Refining a nanobody against a pentapeptide repeat protein

A proline flanked by a methionine and an aspartate marks the binding site near the C-terminus of the target, a pentapeptide repeat-containing protein from Petrachloros mirabilis. The binder, a 119-residue nanobody, meets this patch and the loops preceding it with all three of its complementarity-determining regions (CDRs). All structures and binding effects here are computed, not measured.

Target sequence: MPDASIFPFALPQRQPGPLATSPLQRLRESNQCPGCNLQGANLRDASLTRADLRNADLRNADLRNADLRDANLAGATLTGAQLSGTIMPDGLVHP

Starting nanobody: QVQLVESGGGLVQPGGSLRLSCAASGSLSSFSVVGWYRQAPGEQRESVASMIGGDVPFYADSVKGRFTISRDNAKNTVALQMNSLKPEDTAVYYCHASGRRGGRVVHYWGQGTQVTVSS

Predicted complex (target, then binder):
Amino acid sequence: MPDASIFPFALPQRQPGPLATSPLQRLRESNQCPGCNLQGANLRDASLTRADLRNADLRNADLRNADLRDANLAGATLTGAQLSGTIMPDGLVHP
Amino acid sequence: QVQLVESGGGLVQPGGSLRLSCAASGSLSSFSVVGWYRQAPGEQRESVASMIGGDVPFYADSVKGRFTISRDNAKNTVALQMNSLKPEDTAVYYCHASGRRGGRVVHYWGQGTQVTVSS
């Protein structure tokens, strides 16, 4: 049985961006990245509870073991994302 | 409030197919997760299939390869195509959607549609 009380690493390693405020940096700092380009982002083990990810592009992102409980994913695209062990917004764990 | 209305249930022989549809009074794009649950008599309600963000499906192991969830944005519906039905698929099937309202997640449920698989 998956354990929903997993203790992830504090934060995922940030993917470097050339911008002053990259999408991943914004998400890490504010838990908000609506409409962001997060394609291929490394979000493994990320603590994203209640994150605002509306309309975010998460195609091919690594979300393995991430915690998305209560996250807002309305309009987000996740084709190709790695979701093994991810806690989904409704609390179900993706196998 | 958002209302979810299921249709397409019925009686079918083992090996048969049914297509369930769920119409929503609010835009389905406003939900983080939409999907289908089922509950057989004396059993706990269980997740059958869901779509996260609207484009990635998830299925219970017991239905993988037989059931397909899809959505039709033009009709504002989510559907469950159920093939190769077995008696153990007999249950009331509920449409479900969840999304954030006022900073918390709320859950919406339909009233359910009966699916009976019987020889």

Numbering runs sequentially along each chain rather than by an antibody scheme. Each design makes one or two swaps in the parent, the best nanobody so far.

For the variant with p.Gly53Asn and p.Val56Asp, predicted affinity falls sharply relative to the parent. In the parent's CDR2, Gly53 grazes target Leu73, Gly75, Ala76 and Leu78, while Val56 rests against Leu78. The variant has no reliable placement on the target. Asparagine may crowd the space beside the glycine, or aspartate may sit badly against a nonpolar leucine, but the effects cannot be separated. Neither swap is kept.

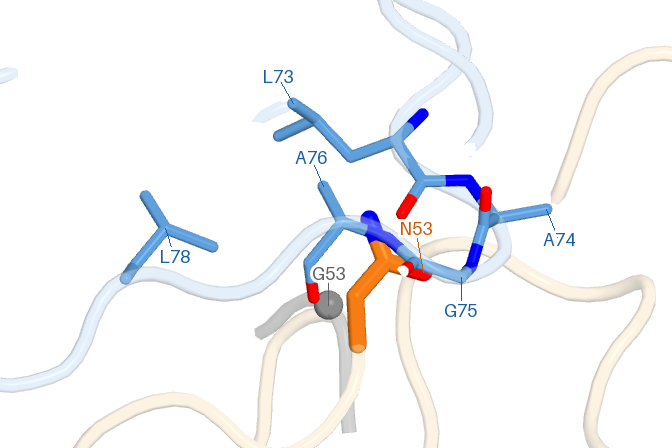
The p.Gly53Asn variant is overlaid on the parent's pose near target Leu73, Gly75, Ala76 and Leu78, with the old residue gray, the new one orange and target residues blue. The close-ups each come from a single predicted structure, whose polar contacts are dashed; the text counts only contacts that most of the models share.

What p.Ser32Ile and p.Val56Thr do together is greatly reduce predicted binding. Ser32, in CDR1, hydrogen-bonds to the backbone of target Ala71 and Leu73 and nestles against Leu73 and Pro89. Isoleucine has no hydroxyl for those bonds, and threonine brings a polar group toward target Leu78. Either could matter, and no dependable complex emerges to tell which. The parent stays.

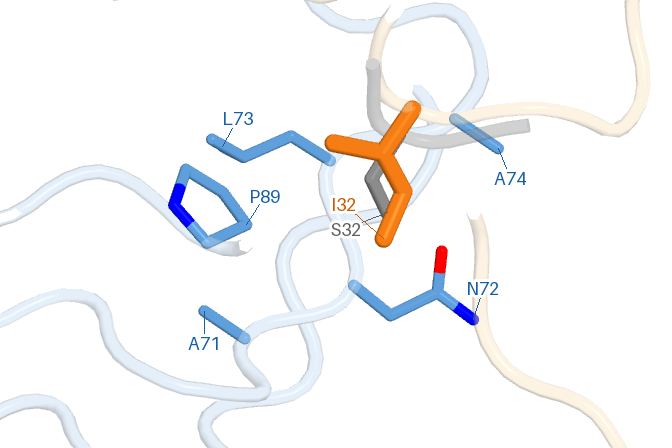
The p.Ser32Ile swap is shown with target Ala71, Leu73 and Pro89.

If p.Phe58Gly is introduced, the computed verdict for binding is severe impairment. The ring of Phe58, in CDR2, lies against Met88 and His94 in the target's strands. Glycine removes that whole surface and makes the backbone more flexible, which may be why the nanobody no longer settles into a clear position. Phe58 is retained.

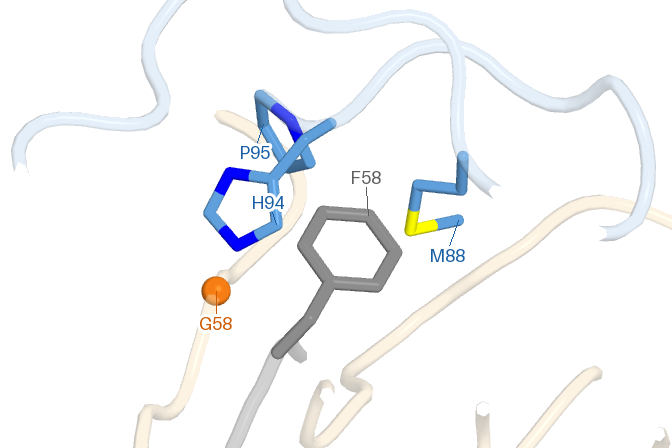
The p.Phe58Gly swap is shown with target Met88, His94 and Pro95.

When it comes to p.Ser32Thr, modelled binding gets much worse. Threonine keeps a hydroxyl like the one serine offers to target Ala71 and Leu73, yet no trustworthy bound structure results. A hydroxyl alone seems insufficient: the added methyl group probably crowds this spot or turns the hydroxyl away from its partners. The swap is dropped.

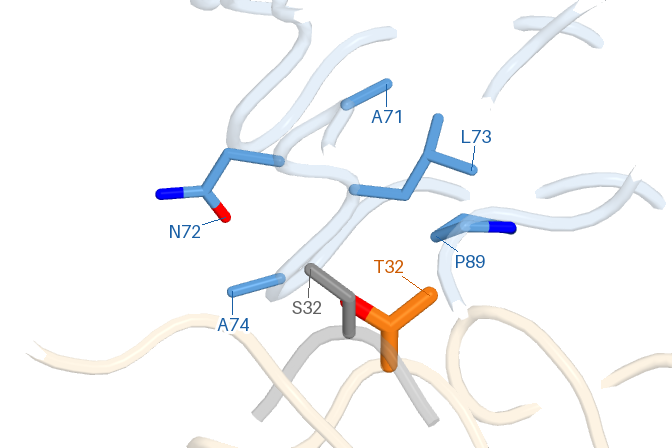
The p.Ser32Thr swap appears beside target Ala71, Leu73 and Pro89.

Checked in silico, p.Gly54Asn with p.Arg100Asn looks like a binding upgrade. In CDR2, Gly54 has no lasting contact, whereas Asn54 touches target Gly75 and Ala76, hydrogen-bonds to the Gly75 backbone and pairs its own backbone with that of Ala76. In CDR3, Asn100 keeps arginine's hydrogen bond to the target Asp70 backbone and its contact with Asn72, but lets go of target Arg50. The gain could come from the new bonds, from parting two positive charges, or both. This design becomes the parent.

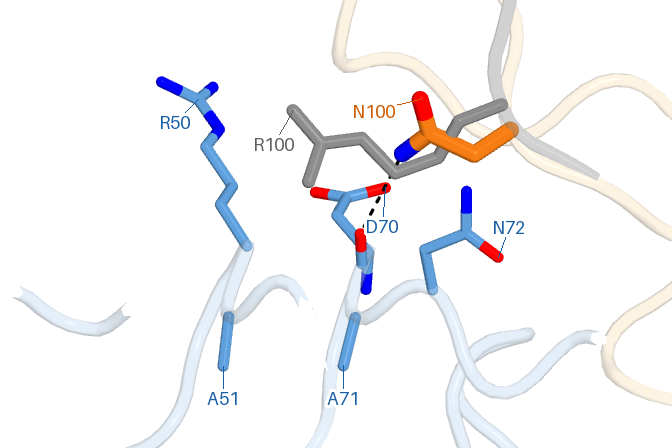
The p.Arg100Asn swap is shown with target Arg50, Asp70 and Asn72.

Following p.Asn54Gly and p.Phe58Lys, predicted binding is reduced. The restored glycine keeps the backbone bond to target Ala76 but loses asparagine's other contacts. Phe58 now leans on target His94 and Pro95 in the parent, while lysine reaches only His94. Both swaps thin the interface, so neither takes sole blame, and neither is kept.

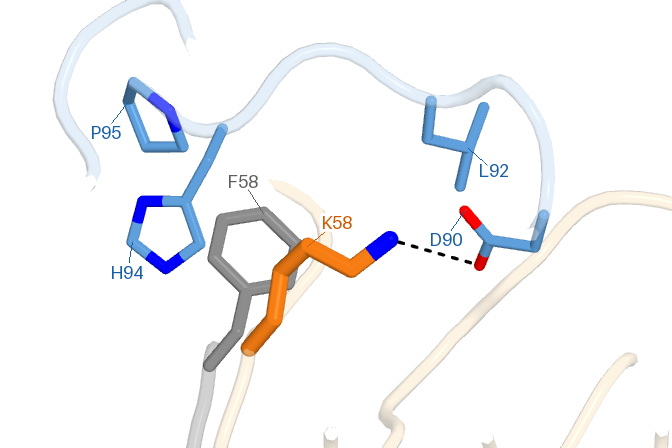
The p.Phe58Lys swap appears with target Asp90, Leu92, His94 and Pro95.

For the variant with p.Asp55Glu and p.Arg104Lys, computed affinity falls steeply. Asp55, in CDR2, lies along target Thr77, Leu78 and Thr79, hydrogen-bonding to the backbone of the latter two and to the Thr79 side chain. Arg104, in CDR3, sits near the like-charged target Arg50. The variant cannot be placed with confidence. Since lysine preserves the charge, glutamate overshooting its partners is a plausible cause, though it is not tested alone. The parent stays.

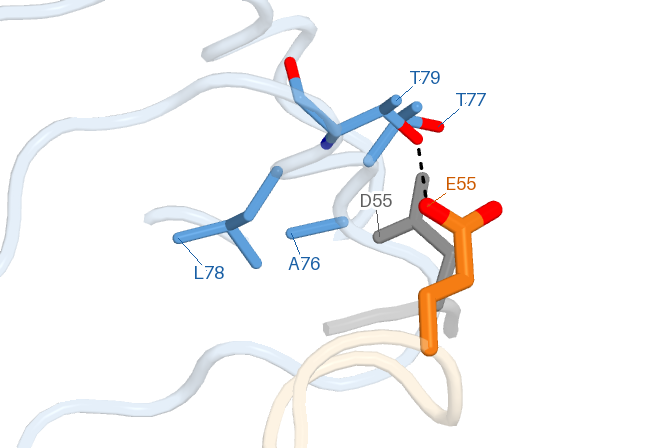
The p.Asp55Glu swap is shown with target Thr77, Leu78 and Thr79.

What p.Phe31Leu does, basically, is reduce expected binding. Both side chains only brush target Ala74, so the contacts do not explain the loss. The ring might help shape CDR1, where it sits next to Ser32. Phe31 is retained.

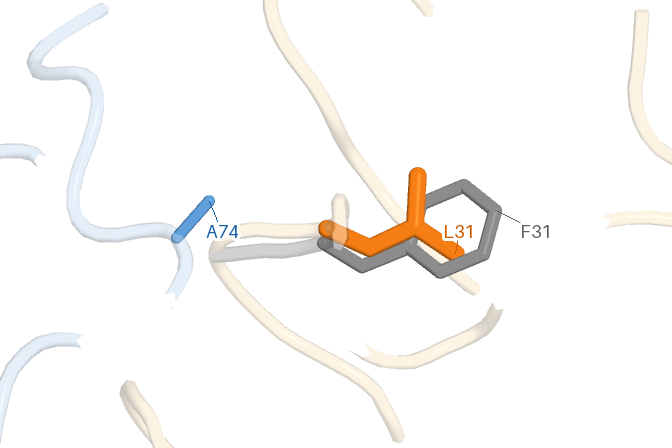
The p.Phe31Leu swap appears beside target Ala74.

If p.Asn100Asp is introduced, the predicted verdict is weaker binding. Aspartate still touches target Asn72 but loses the hydrogen bond to the backbone of Asp70. Although similar in shape to asparagine, its side chain has no amide hydrogen to donate, and it brings a negative charge near an acidic target residue. Either may hurt, and Asn100 stays.

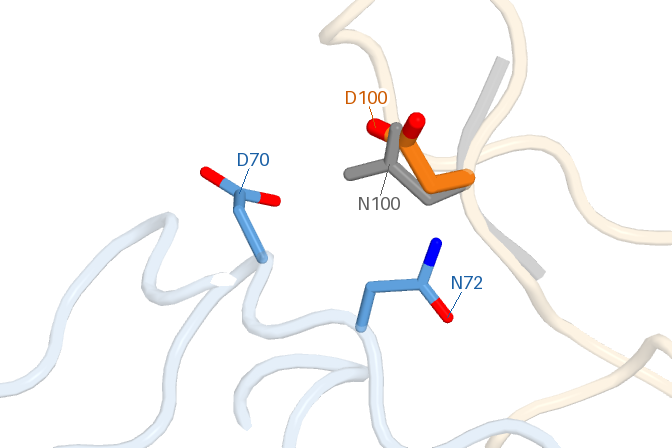
The p.Asn100Asp swap is shown with target Asp70 and Asn72.

Now, when it comes to p.Val56Arg, modelled binding gets better. Arginine preserves valine's contact with target Leu78, extends to Leu83 and hydrogen-bonds to the backbone of Ala81. A charged residue can suit a nonpolar patch if it is long enough: here the hydrocarbon stem probably covers the leucines while the tip finds a backbone oxygen. Arg56 joins the parent.

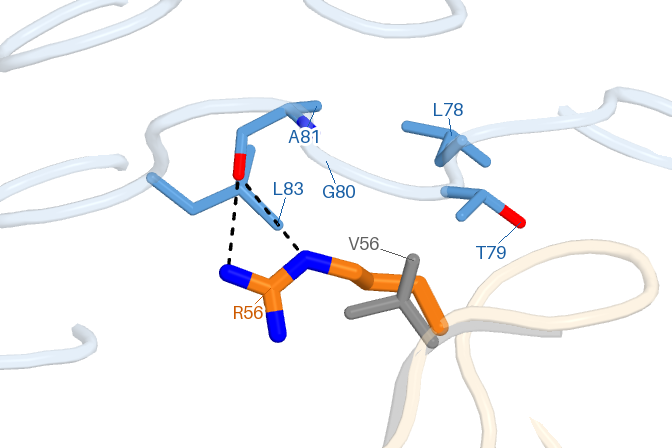
The p.Val56Arg swap appears with target Leu78, Ala81 and Leu83.

Checked in silico, p.Ser29Val with p.Gly53Thr looks like a major downgrade. Ser29, in CDR1, skims target Ala74 and Gly75, and Gly53 skims Leu73, Ala76 and Leu78. No convincing complex forms for the variant. Both designs that replace Gly53 fare very poorly, suggesting little room for a side chain, although each carries another swap. The parent is unchanged.

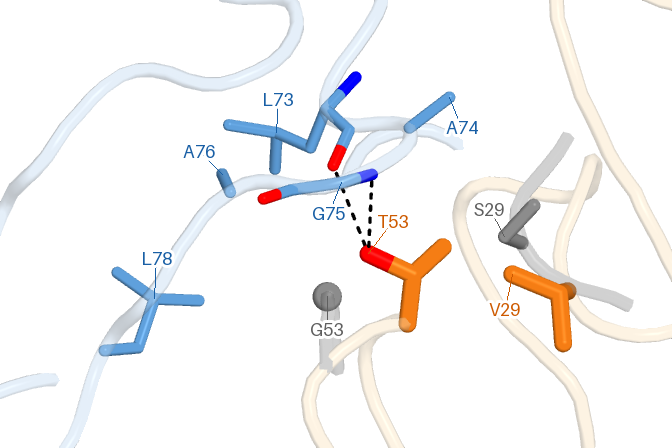
The p.Gly53Thr and p.Ser29Val swaps are shown with target Leu73, Ala74, Gly75, Ala76 and Leu78.

Following p.Val105Tyr, predicted binding is enhanced. Val105, in CDR3, touches target Asp90 and uses its backbone to hydrogen-bond to Asp70. Tyrosine gives up that bond but spreads across Asp70, Pro89 and Asp90, and aromatic rings often sit well against proline. Elsewhere, binder Asn54 and Asp55 ease off target Ala76 and Thr79 respectively, and binder Arg104 is no longer close to target Arg50. The broader contact, perhaps helped by less repulsion, seems to outweigh the losses. Tyr105 is carried forward.

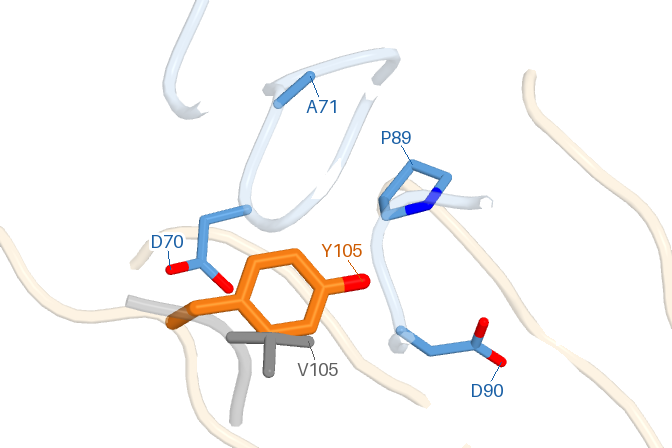
The p.Val105Tyr swap appears with target Asp70, Pro89 and Asp90.

For the p.Ser32Arg variant, expected affinity falls far below the parent's. Serine fits close against the backbone of target Ala71 and Leu73, where arginine is probably much too long, and the variant's placement is uncertain. With the isoleucine and threonine designs, this points to a tight size limit. Ser32 stays.

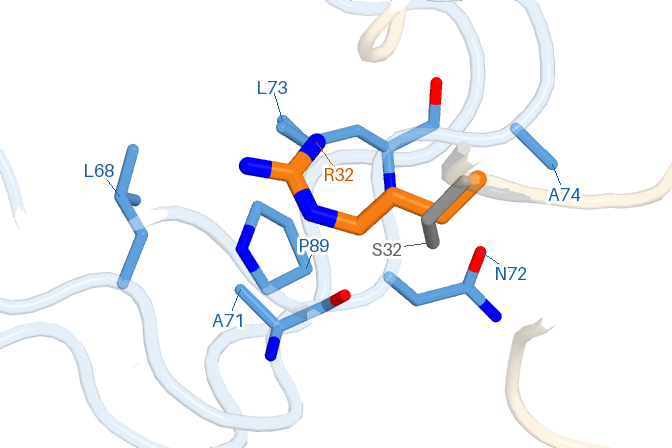
The p.Ser32Arg variant is overlaid on the parent's pose near target Leu68, Ala71, Leu73 and Pro89.

What p.Ile52Val does is leave predicted binding about where it was. Both branched, nonpolar side chains reach from CDR2 to target Met88, so isoleucine's extra carbon appears to add little. With no clear gain, the parent keeps Ile52.

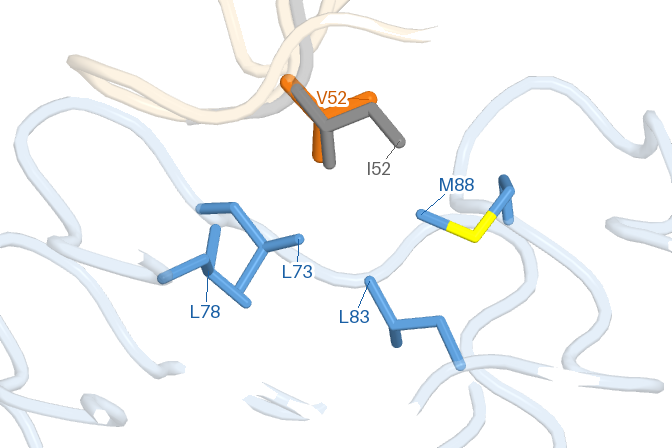
The p.Ile52Val swap is shown with target Leu73, Leu78, Leu83 and Met88.

If p.Tyr105Ser is introduced, the computed verdict for binding is impairment. Serine hydrogen-bonds to target Asp70 through both backbone and side chain, and also to the Pro89 backbone, while binder Asn54 settles back against target Ala76. Even so, these gains apparently cannot replace the ring's broad coverage, perhaps because such hydrogen bonds largely substitute for bonds to water. Tyr105 remains.

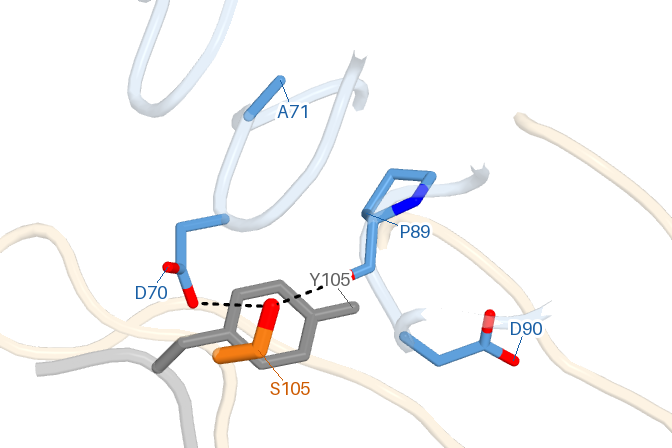
The p.Tyr105Ser swap appears with target Asp70, Pro89 and Asp90.

When it comes to p.Val33Phe, modelled binding gets far worse. Val33, in CDR1, sits against target Pro89 and Asp90. Phenylalanine keeps Asp90 but trades Pro89 for Met88 and His94. Binder Tyr37 also gains a hydrogen bond to target Asp90, and binder Ile52 now meets target Leu73 and Pro89. These new contacts may reflect a bulky ring forcing the interface into a poorer fit. The swap is dropped.

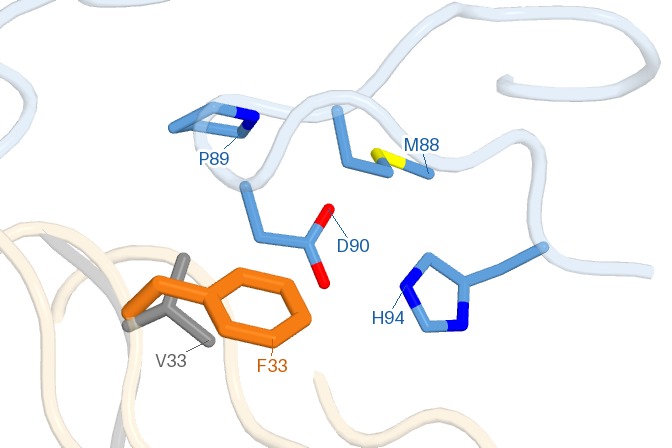
The p.Val33Phe swap is shown with target Met88, Pro89, Asp90 and His94.

The best design overall carries p.Gly54Asn, p.Val56Arg, p.Arg100Asn and p.Val105Tyr. Its interface is modelled with confidence, and its predicted binding is far better than the starting nanobody's.

Final nanobody: QVQLVESGGGLVQPGGSLRLSCAASGSLSSFSVVGWYRQAPGEQRESVASMIGNDRPFYADSVKGRFTISRDNAKNTVALQMNSLKPEDTAVYYCHASGNRGGRYVHYWGQGTQVTVSS

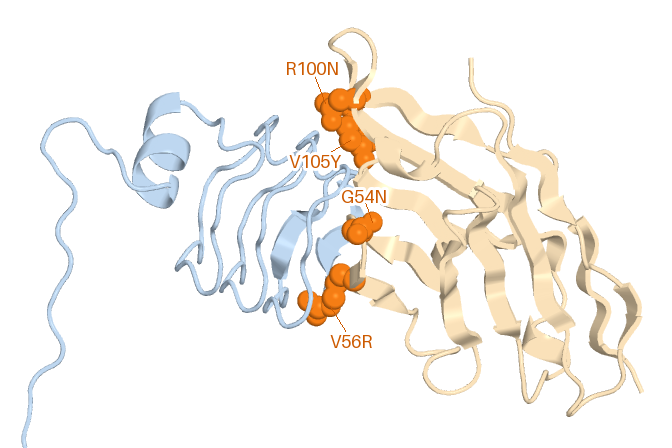
The whole final complex shows the target in pale blue and the binder in pale orange, with side chains that differ from the start as orange spheres.

The predictions favor a binder that hydrogen-bonds to the backbone of the target's loops while covering the patch around Pro89. On the binder, the polar work falls to a small serine at 32, aspartate at 55 and asparagines at 54 and 100, whose gain over the start is seen only as a pair. Arginine at 56 supplies both a nonpolar stem and a bonding tip. Coverage comes from aromatic rings at 58 and 105, a compact valine at 33, and isoleucine or valine at 52, with His107 also touching target Asp90.

The predictions argue against enlarging binder residues 32 or 33, placing aspartate at 100, or removing the rings at 31, 58 and 105. On the weaker evidence of paired swaps, they also favor keeping glycine at 53 and not lengthening Asp55.